# Side-chain mutations in a helical minibinder against ribosome-binding factor A

The binder covered a surface of ribosome-binding factor A, from a Gammaproteobacteria bacterium, that ran from exposed phenylalanines on the β-strands across an adjacent helix to the hydrophobic C-terminal tail. Charged residues bordered this largely nonpolar site, against which the 93-residue minibinder laid two helices.

Target sequence: MYSQDFSRSDRLSDQIRTEISAILREEVKDPRLKGLTIIKVKLSKDIKQAFIFFSAFNSFSEIKLEDVFIGLSKAKGFIRKLLGQRLKVKRIPELFFETDEINF

Starting binder sequence: PSPNDIRRAELQREINRLEAEFARTVRRKLALVDEVFELIKRAKAAKARGDDAEAARLEARIDALKQEVKALSDRIWQIFERIAALNREKSAL

Modelled complex:
């Protein structure tokens, strides 16, 4: 078990989660994305893709998840650009958004 | 263009196609999750008025939809993993 490699990937995943959460809160004005929670980030082995798990559970019960996805797709380029400005890494992963598991 | 340039373009085309499938599959999953939330509201209302037969019927539909949502989640992850593998192959050229 190579915990050192695991720790580096976990740190970057958490940094991305934190920064995307801040970007959504501070920079994105789309009302469909208000109250969106970033749950976790999974990186590909080569760190070129990031799988971003979100939940709208604590947001507005009247907003459809399809509208949240449309808002995220529209904002993806802007979010990635700001993420690049906030991280100290040369390579910013491509972002893939996915809803978290259904918690009932 | 070099042979590596040709292969790189082929890989990128397949990645683009998979990204489109990813987006379609996510959209389908989101629609089903929205339906599950609506059915949960209806099941709660049925329970509150004592209509246990209707609540049970709605809960059965919820369970069936949850299984399809899980299958879509598995497919979405498979597509992501395949895109990642193709990007690794592209990087090795």

All structures and effects were computed rather than measured, with outcomes obtained by comparing predicted interfaces. Each binder variant was made from, and judged against, the current lead.

## Phe80 to Leu

In my reading, Phe80 to Leu was a loss for predicted binding. From helix 2, the phenylalanine had rested on target Gln49, Ala50, Phe51 and Phe96, whereas the variant could not be placed reliably. Leucine probably offered too little flat surface for this aromatic patch. The starting design remained the current lead.

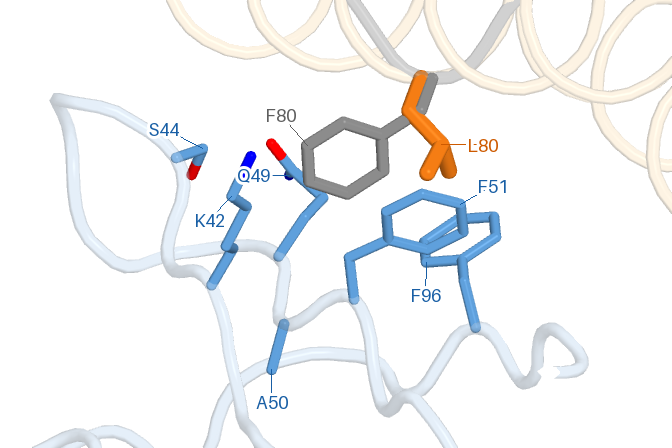
Phe80 to Leu, overlaid on the earlier pose, with the old side chain gray, the new one orange and target residues, including Phe51 and Phe96, blue. Each close-up shows one of several predicted models, with close polar atoms joined by dashes; the text follows the consensus of the predictions, so the two can differ.

## Arg27 to Lys and Leu30 to Lys

Arg27 to Lys with Leu30 to Lys appeared to impair modelled binding. On helix 1, Arg27 had only grazed the target, but Leu30 had nestled among target Leu65, Glu66, Phe69 and Thr99. No dependable pose emerged, and the pair was dropped. Burying a charge at position 30 was a plausible, though unisolated, cause.

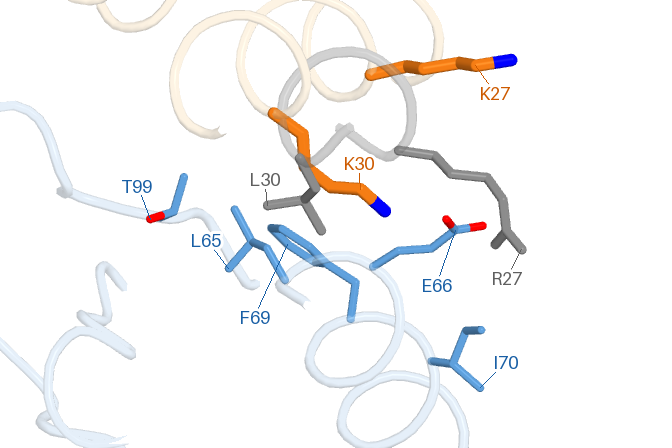
Arg27 to Lys and Leu30 to Lys beside target Leu65, Glu66 and Phe69.

## Ala23 to Thr

Put simply, Ala23 to Thr was predicted to make the binder hold more tightly. Alanine on helix 1 had scarcely reached target Phe69, while threonine packed against its ring, suggesting that the branched side chain filled a small gap. This variant became the current lead.

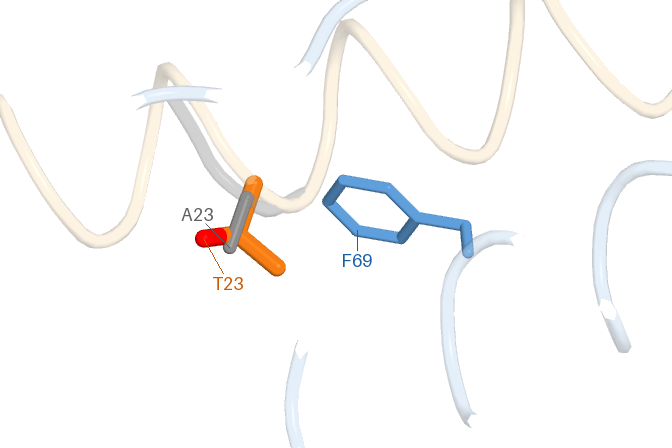
Ala23 to Thr beside target Phe69.

## Lys29 to Leu and Asp34 to Trp

With Lys29 to Leu and Asp34 to Trp, predicted affinity worsened sharply. Lys29 had formed a salt bridge with target Glu98 and a hydrogen bond to the Thr99 backbone, while Asp34 had bonded to the backbone of target Leu65. Neither replacement offered equivalent polar chemistry, which may explain why no convincing complex formed. Both were discarded.

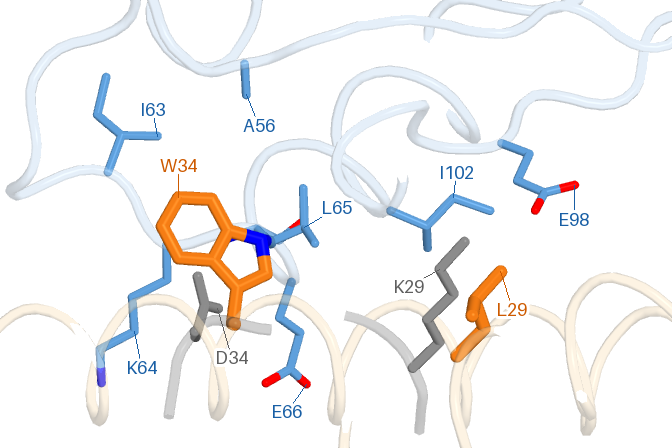
Lys29 to Leu and Asp34 to Trp near target Lys64, Leu65 and Glu98.

## Phe80 to Arg and Ala84 to Ser

I regarded Phe80 to Arg with Ala84 to Ser as a large loss for computed binding. Ala84 had only brushed target Ser44 and Gln49, so the likelier cause was exchanging the ring on target Phe51 and Phe96 for a flexible cation. The variant's placement was uncertain, and it was set aside.

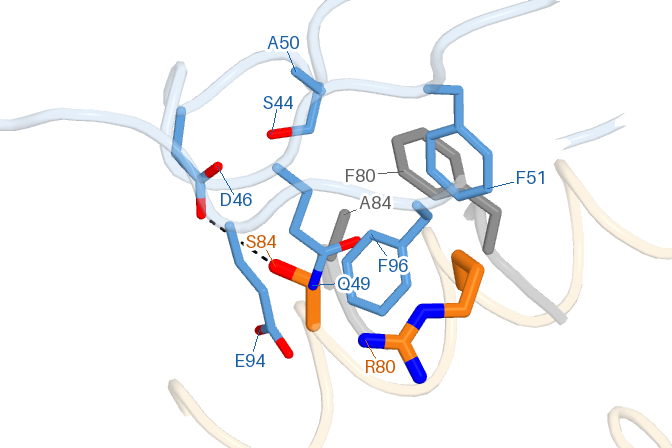
Phe80 to Arg and Ala84 to Ser near target Ser44, Gln49, Phe51 and Phe96.

## Phe80 to Asp and Ser91 to Asp

Phe80 to Asp with Ser91 to Asp appeared to impair predicted binding severely. The pair replaced both the aromatic ring and a serine hydrogen-bonded to target Lys48, leaving no credible pose. A small carboxylate presumably suited the nonpolar strand surface poorly, although the two effects were not separated. Neither mutation was retained.

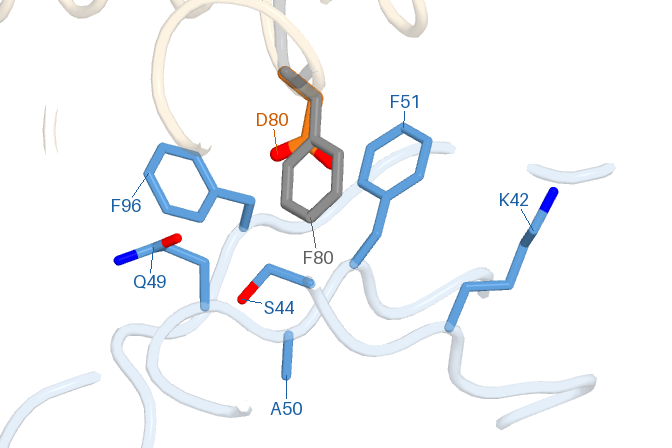
Phe80 to Asp, superimposed on the earlier pose, with target Phe51 and Phe96.

## Val33 to Ile and Ala84 to Leu

In short, Val33 to Ile with Ala84 to Leu made the modelled association much weaker. Val33 had leaned on target Leu65, and Ala84 had lain just within reach of target Ser44 and Gln49. Added bulk on either helix may have crowded the interface, but no trustworthy structure showed where. The current lead stood.

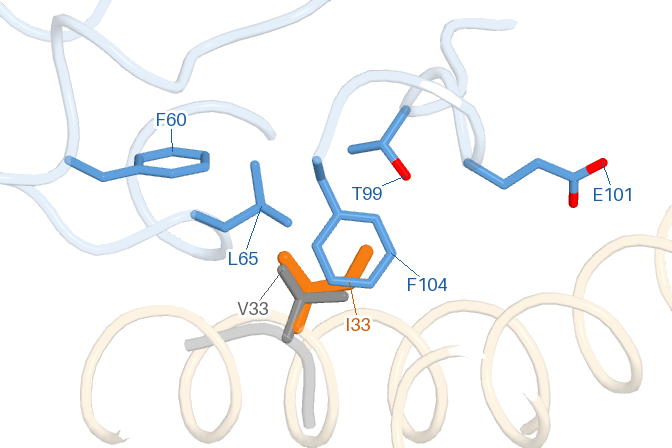
Val33 to Ile near target Leu65, Thr99 and Phe104.

## Val26 to Tyr

For Val26 to Tyr, computed affinity fell steeply. The compact valine on helix 1 had fitted against target Phe69 and Glu98, where a phenol ring probably lacked room. The variant found no well-defined position and was rejected.

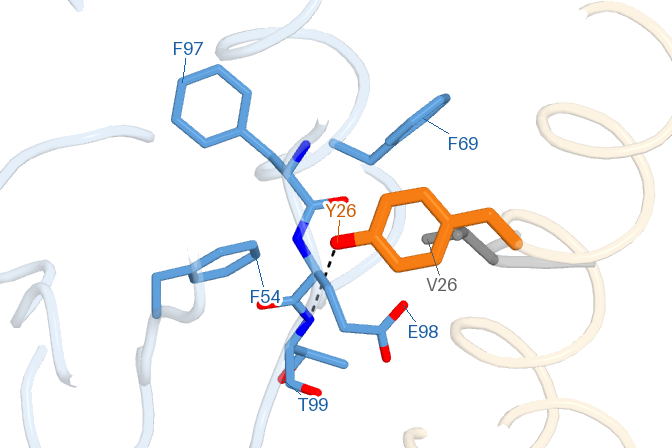
Val26 to Tyr near target Phe54, Phe69 and Glu98.

## Val69 to Met

As I saw it, Val69 to Met was neutral for predicted binding. Valine on helix 2 had hardly met target Ile102, whereas methionine reached both Ile102 and Phe104, and binder Asn87 gained a hydrogen bond to target Gln49. These additional contacts brought no evident benefit, so valine stayed.

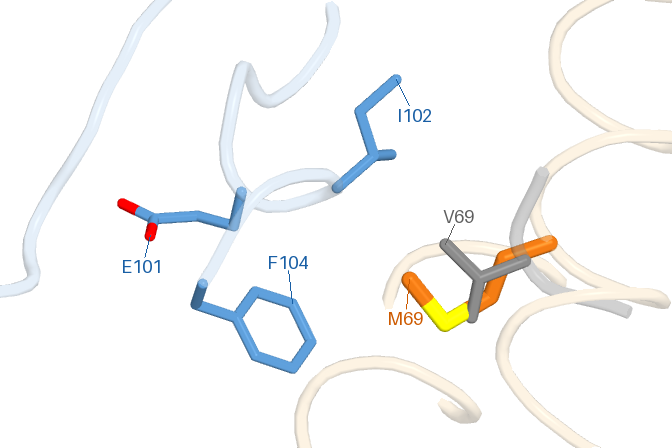
Val69 to Met beside target Glu101, Ile102 and Phe104.

## Lys66 to Leu

Lys66 to Leu appeared to improve modelled binding. This helix 2 position traded a hydrogen bond to the backbone of target Phe104 for packing against Ile102 and Phe104, plausibly suiting the nonpolar tail. Binder Phe22 also gained contact with target Phe97, and binder Phe37 with target Phe57 and Ile102. The variant became the current lead.

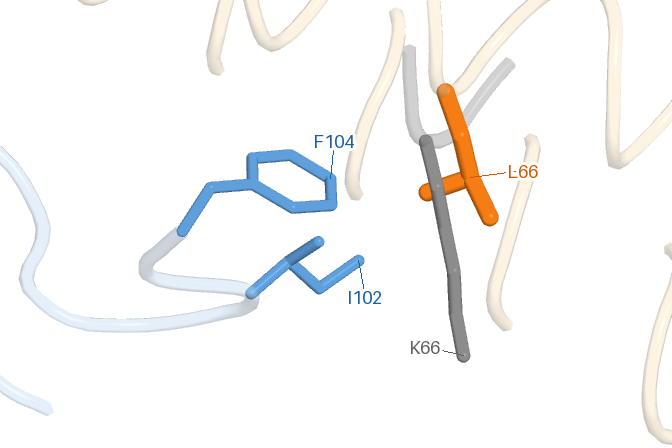
Lys66 to Leu beside target Ile102 and Phe104.

## Phe37 to Arg and Phe80 to Trp

Put plainly, Phe37 to Arg with Phe80 to Trp was predicted to bind about as tightly as before. Position 37 left target Phe57, Glu101 and Ile102 for Leu65. Trp80 preserved the phenylalanine's contacts, added target Leu43 and Ser44, and made a backbone hydrogen bond with target Gln49. Gains at one site may have offset losses at the other, and neither mutation was adopted.

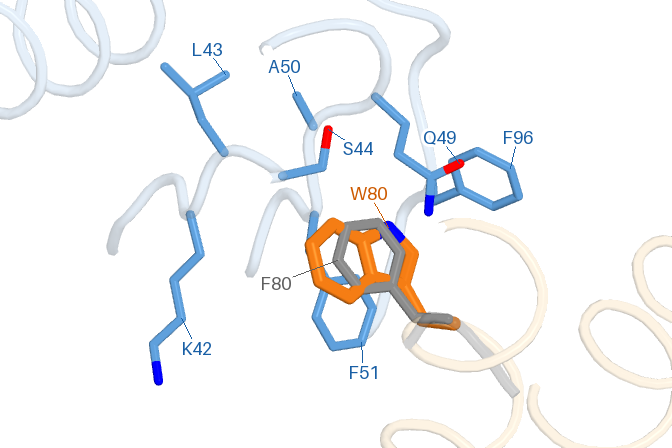
Phe80 to Trp among target Leu43, Ser44, Gln49, Phe51 and Phe96.

## Glu19 to Lys

After Glu19 to Lys, expected affinity worsened greatly. The glutamate on helix 1 had lain against target Phe96, and the variant gave no reliable arrangement. That contact did not explain so large an effect. The current lead was unchanged.

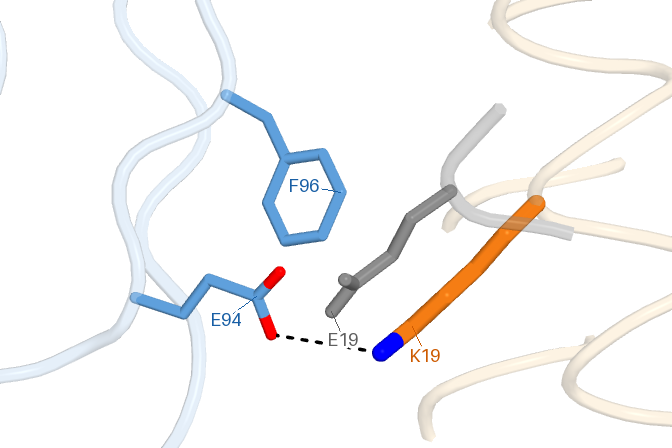
Glu19 to Lys near target Glu94 and Phe96.

## Glu19 to Lys and Ala31 to Ser

I read Glu19 to Lys with Ala31 to Ser as a gain for predicted binding. Lys19 kept the contact with target Phe96 and formed a salt bridge with Glu94, although binder Phe37 lost target Phe57. Ser31, like alanine, merely skimmed target Glu66, so the contacts did not explain why adding it reversed the outcome of Lys19 alone. Both mutations entered the current lead.

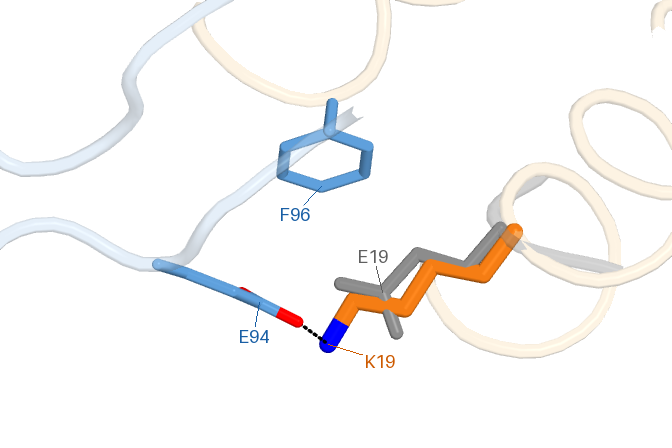
Glu19 to Lys in the double variant, with target Glu94 and Phe96.

## Lys29 to Gln

Lys29 to Gln appeared to impair computed binding severely. Lysine had paired with target Glu98, and its neutral replacement left the complex poorly defined. Because glutamine could still donate hydrogen bonds, the result suggested that the positive charge itself mattered, consistent with the earlier leucine variant. Lysine was kept.

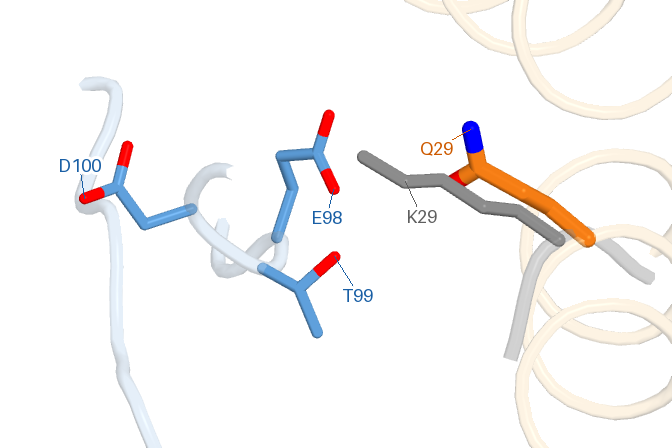
Lys29 to Gln, overlaid on the earlier pose, with target Glu98, Thr99 and Asp100.

## Ile76 to Glu

Simply stated, Ile76 to Glu greatly loosened the predicted association. Isoleucine on helix 2 had packed against target Phe51 and Glu98, whereas glutamate held no stable contact. The binder shifted, and its Arg88 parted from target Asp46. Lost nonpolar packing and repulsion from target Glu98 were plausible causes, and the mutation was discarded.

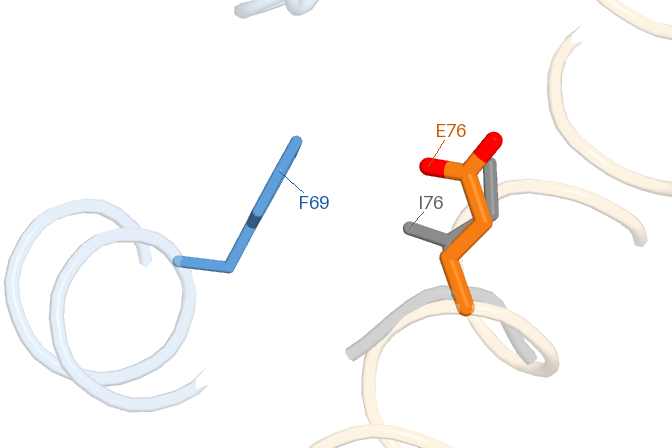
Ile76 to Glu, with the old binder laid onto the new pose and target Phe69 shown.

## Phe80 to Tyr and Asn87 to Leu

With Phe80 to Tyr and Asn87 to Leu, modelled affinity dropped sharply. The original residues had covered the target's aromatic strand patch and Gln49, but the variant could not be positioned with confidence. Tyrosine's hydroxyl may have been awkward to bury, or leucine may have fitted poorly beside target Gln49. Neither was carried forward.

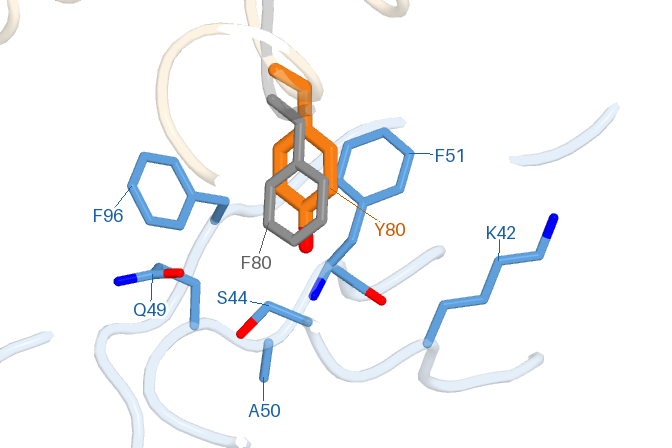
Phe80 to Tyr, superimposed on the earlier pose, with target Gln49, Phe51 and Phe96.

## Leu66 to Lys and Asn87 to Met

In my view, Leu66 to Lys with Asn87 to Met was a gain for computed binding. The restored lysine touched target Phe104 but not Ile102, Met87 lay on target Gln49 as asparagine had, and binder Val33 newly reached target Phe104. Since leucine had earlier been favored at position 66, methionine may have supplied the benefit, but it was not tested alone. This variant became the current lead.

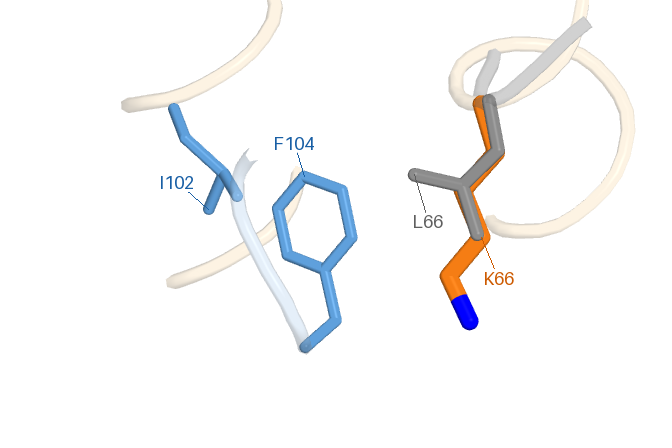
Leu66 to Lys beside target Ile102 and Phe104.

## Leu30 to Lys and Ile76 to Arg

Leu30 to Lys with Ile76 to Arg appeared to impair predicted binding greatly. Lys30 retained target Leu65 and Glu66 but lost Phe69 and Thr99. Arg76 gave up target Phe51 while gaining a salt bridge to Glu98 and a hydrogen bond to the Phe97 backbone. Binder Lys19, Phe22 and Val26 also lost contacts. The new polar bonds apparently could not repay the lost packing, and the pair was rejected.

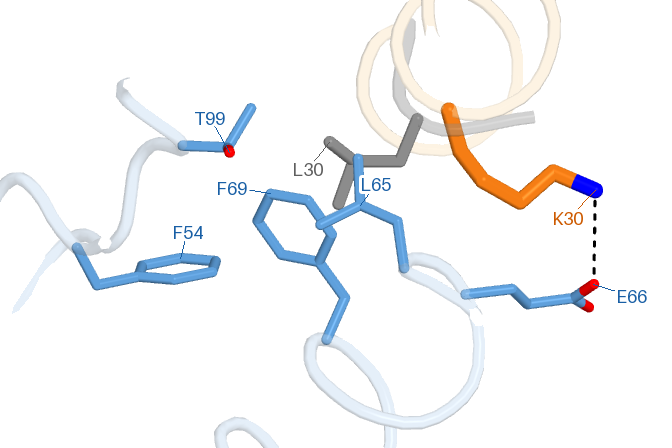
Leu30 to Lys near target Leu65, Glu66, Phe69 and Thr99.

## Lys19 to Tyr

Put simply, Lys19 to Tyr was predicted to make the binder hold less tightly. Tyrosine still rested on target Phe96 but could not form the salt bridge to Glu94, which probably accounted for the decline. Lysine was retained.

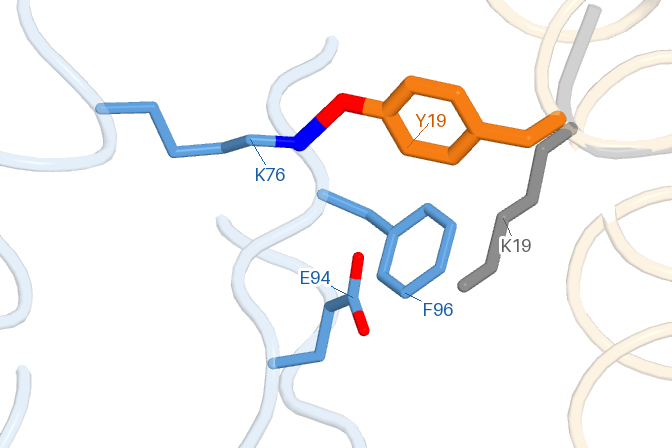
Lys19 to Tyr near target Lys76, Glu94 and Phe96.

## The resulting design and the target's preferences

The best design carried Glu19 to Lys, Ala23 to Thr, Ala31 to Ser and Asn87 to Met, with position 66 returned to lysine. Its interface was modelled confidently, and its predicted binding ranked far above that of the starting design.

Final binder sequence: PSPNDIRRAELQREINRLKAEFTRTVRRKLSLVDEVFELIKRAKAAKARGDDAEAARLEARIDALKQEVKALSDRIWQIFERIAALMREKSAL

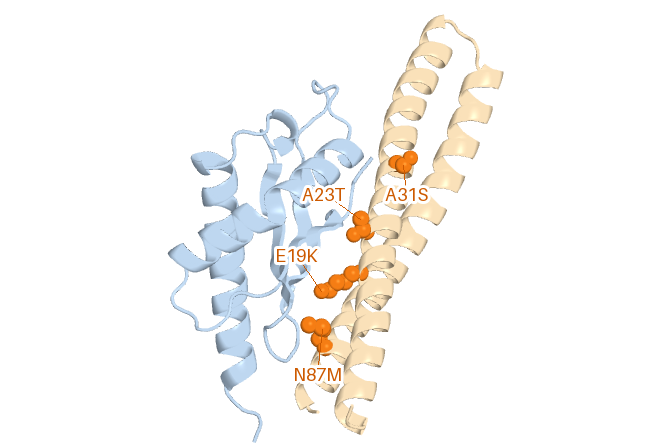
The final complex, with the target pale blue, the binder pale orange and side chains that differ from the start as orange spheres.

The predictions favored a closely fitted nonpolar core. On the target's strands, this meant phenylalanine at binder position 80 and isoleucine at 76, accompanied by binder Phe22, Trp77 and Ile83, which were not varied. Tryptophan at 80 was tolerated in a double variant. Around target Phe69, the preferred binder residues were the modestly sized Thr23, Val26 and Leu30.

At the rim, the models favored binder Lys29 opposite target Glu98 and, when Ser31 was present, Lys19 opposite target Glu94. Support for binder Asp34 at the target backbone and Met87 on target Gln49 came only from paired mutations. The binder positions facing the target's tail accepted more varied chemistry. The changes to avoid, by these predictions, were charges at binder positions 30, 76 and 80, removal of the ring at 80, a bulky aromatic at 26, and loss of the positive charge at 29.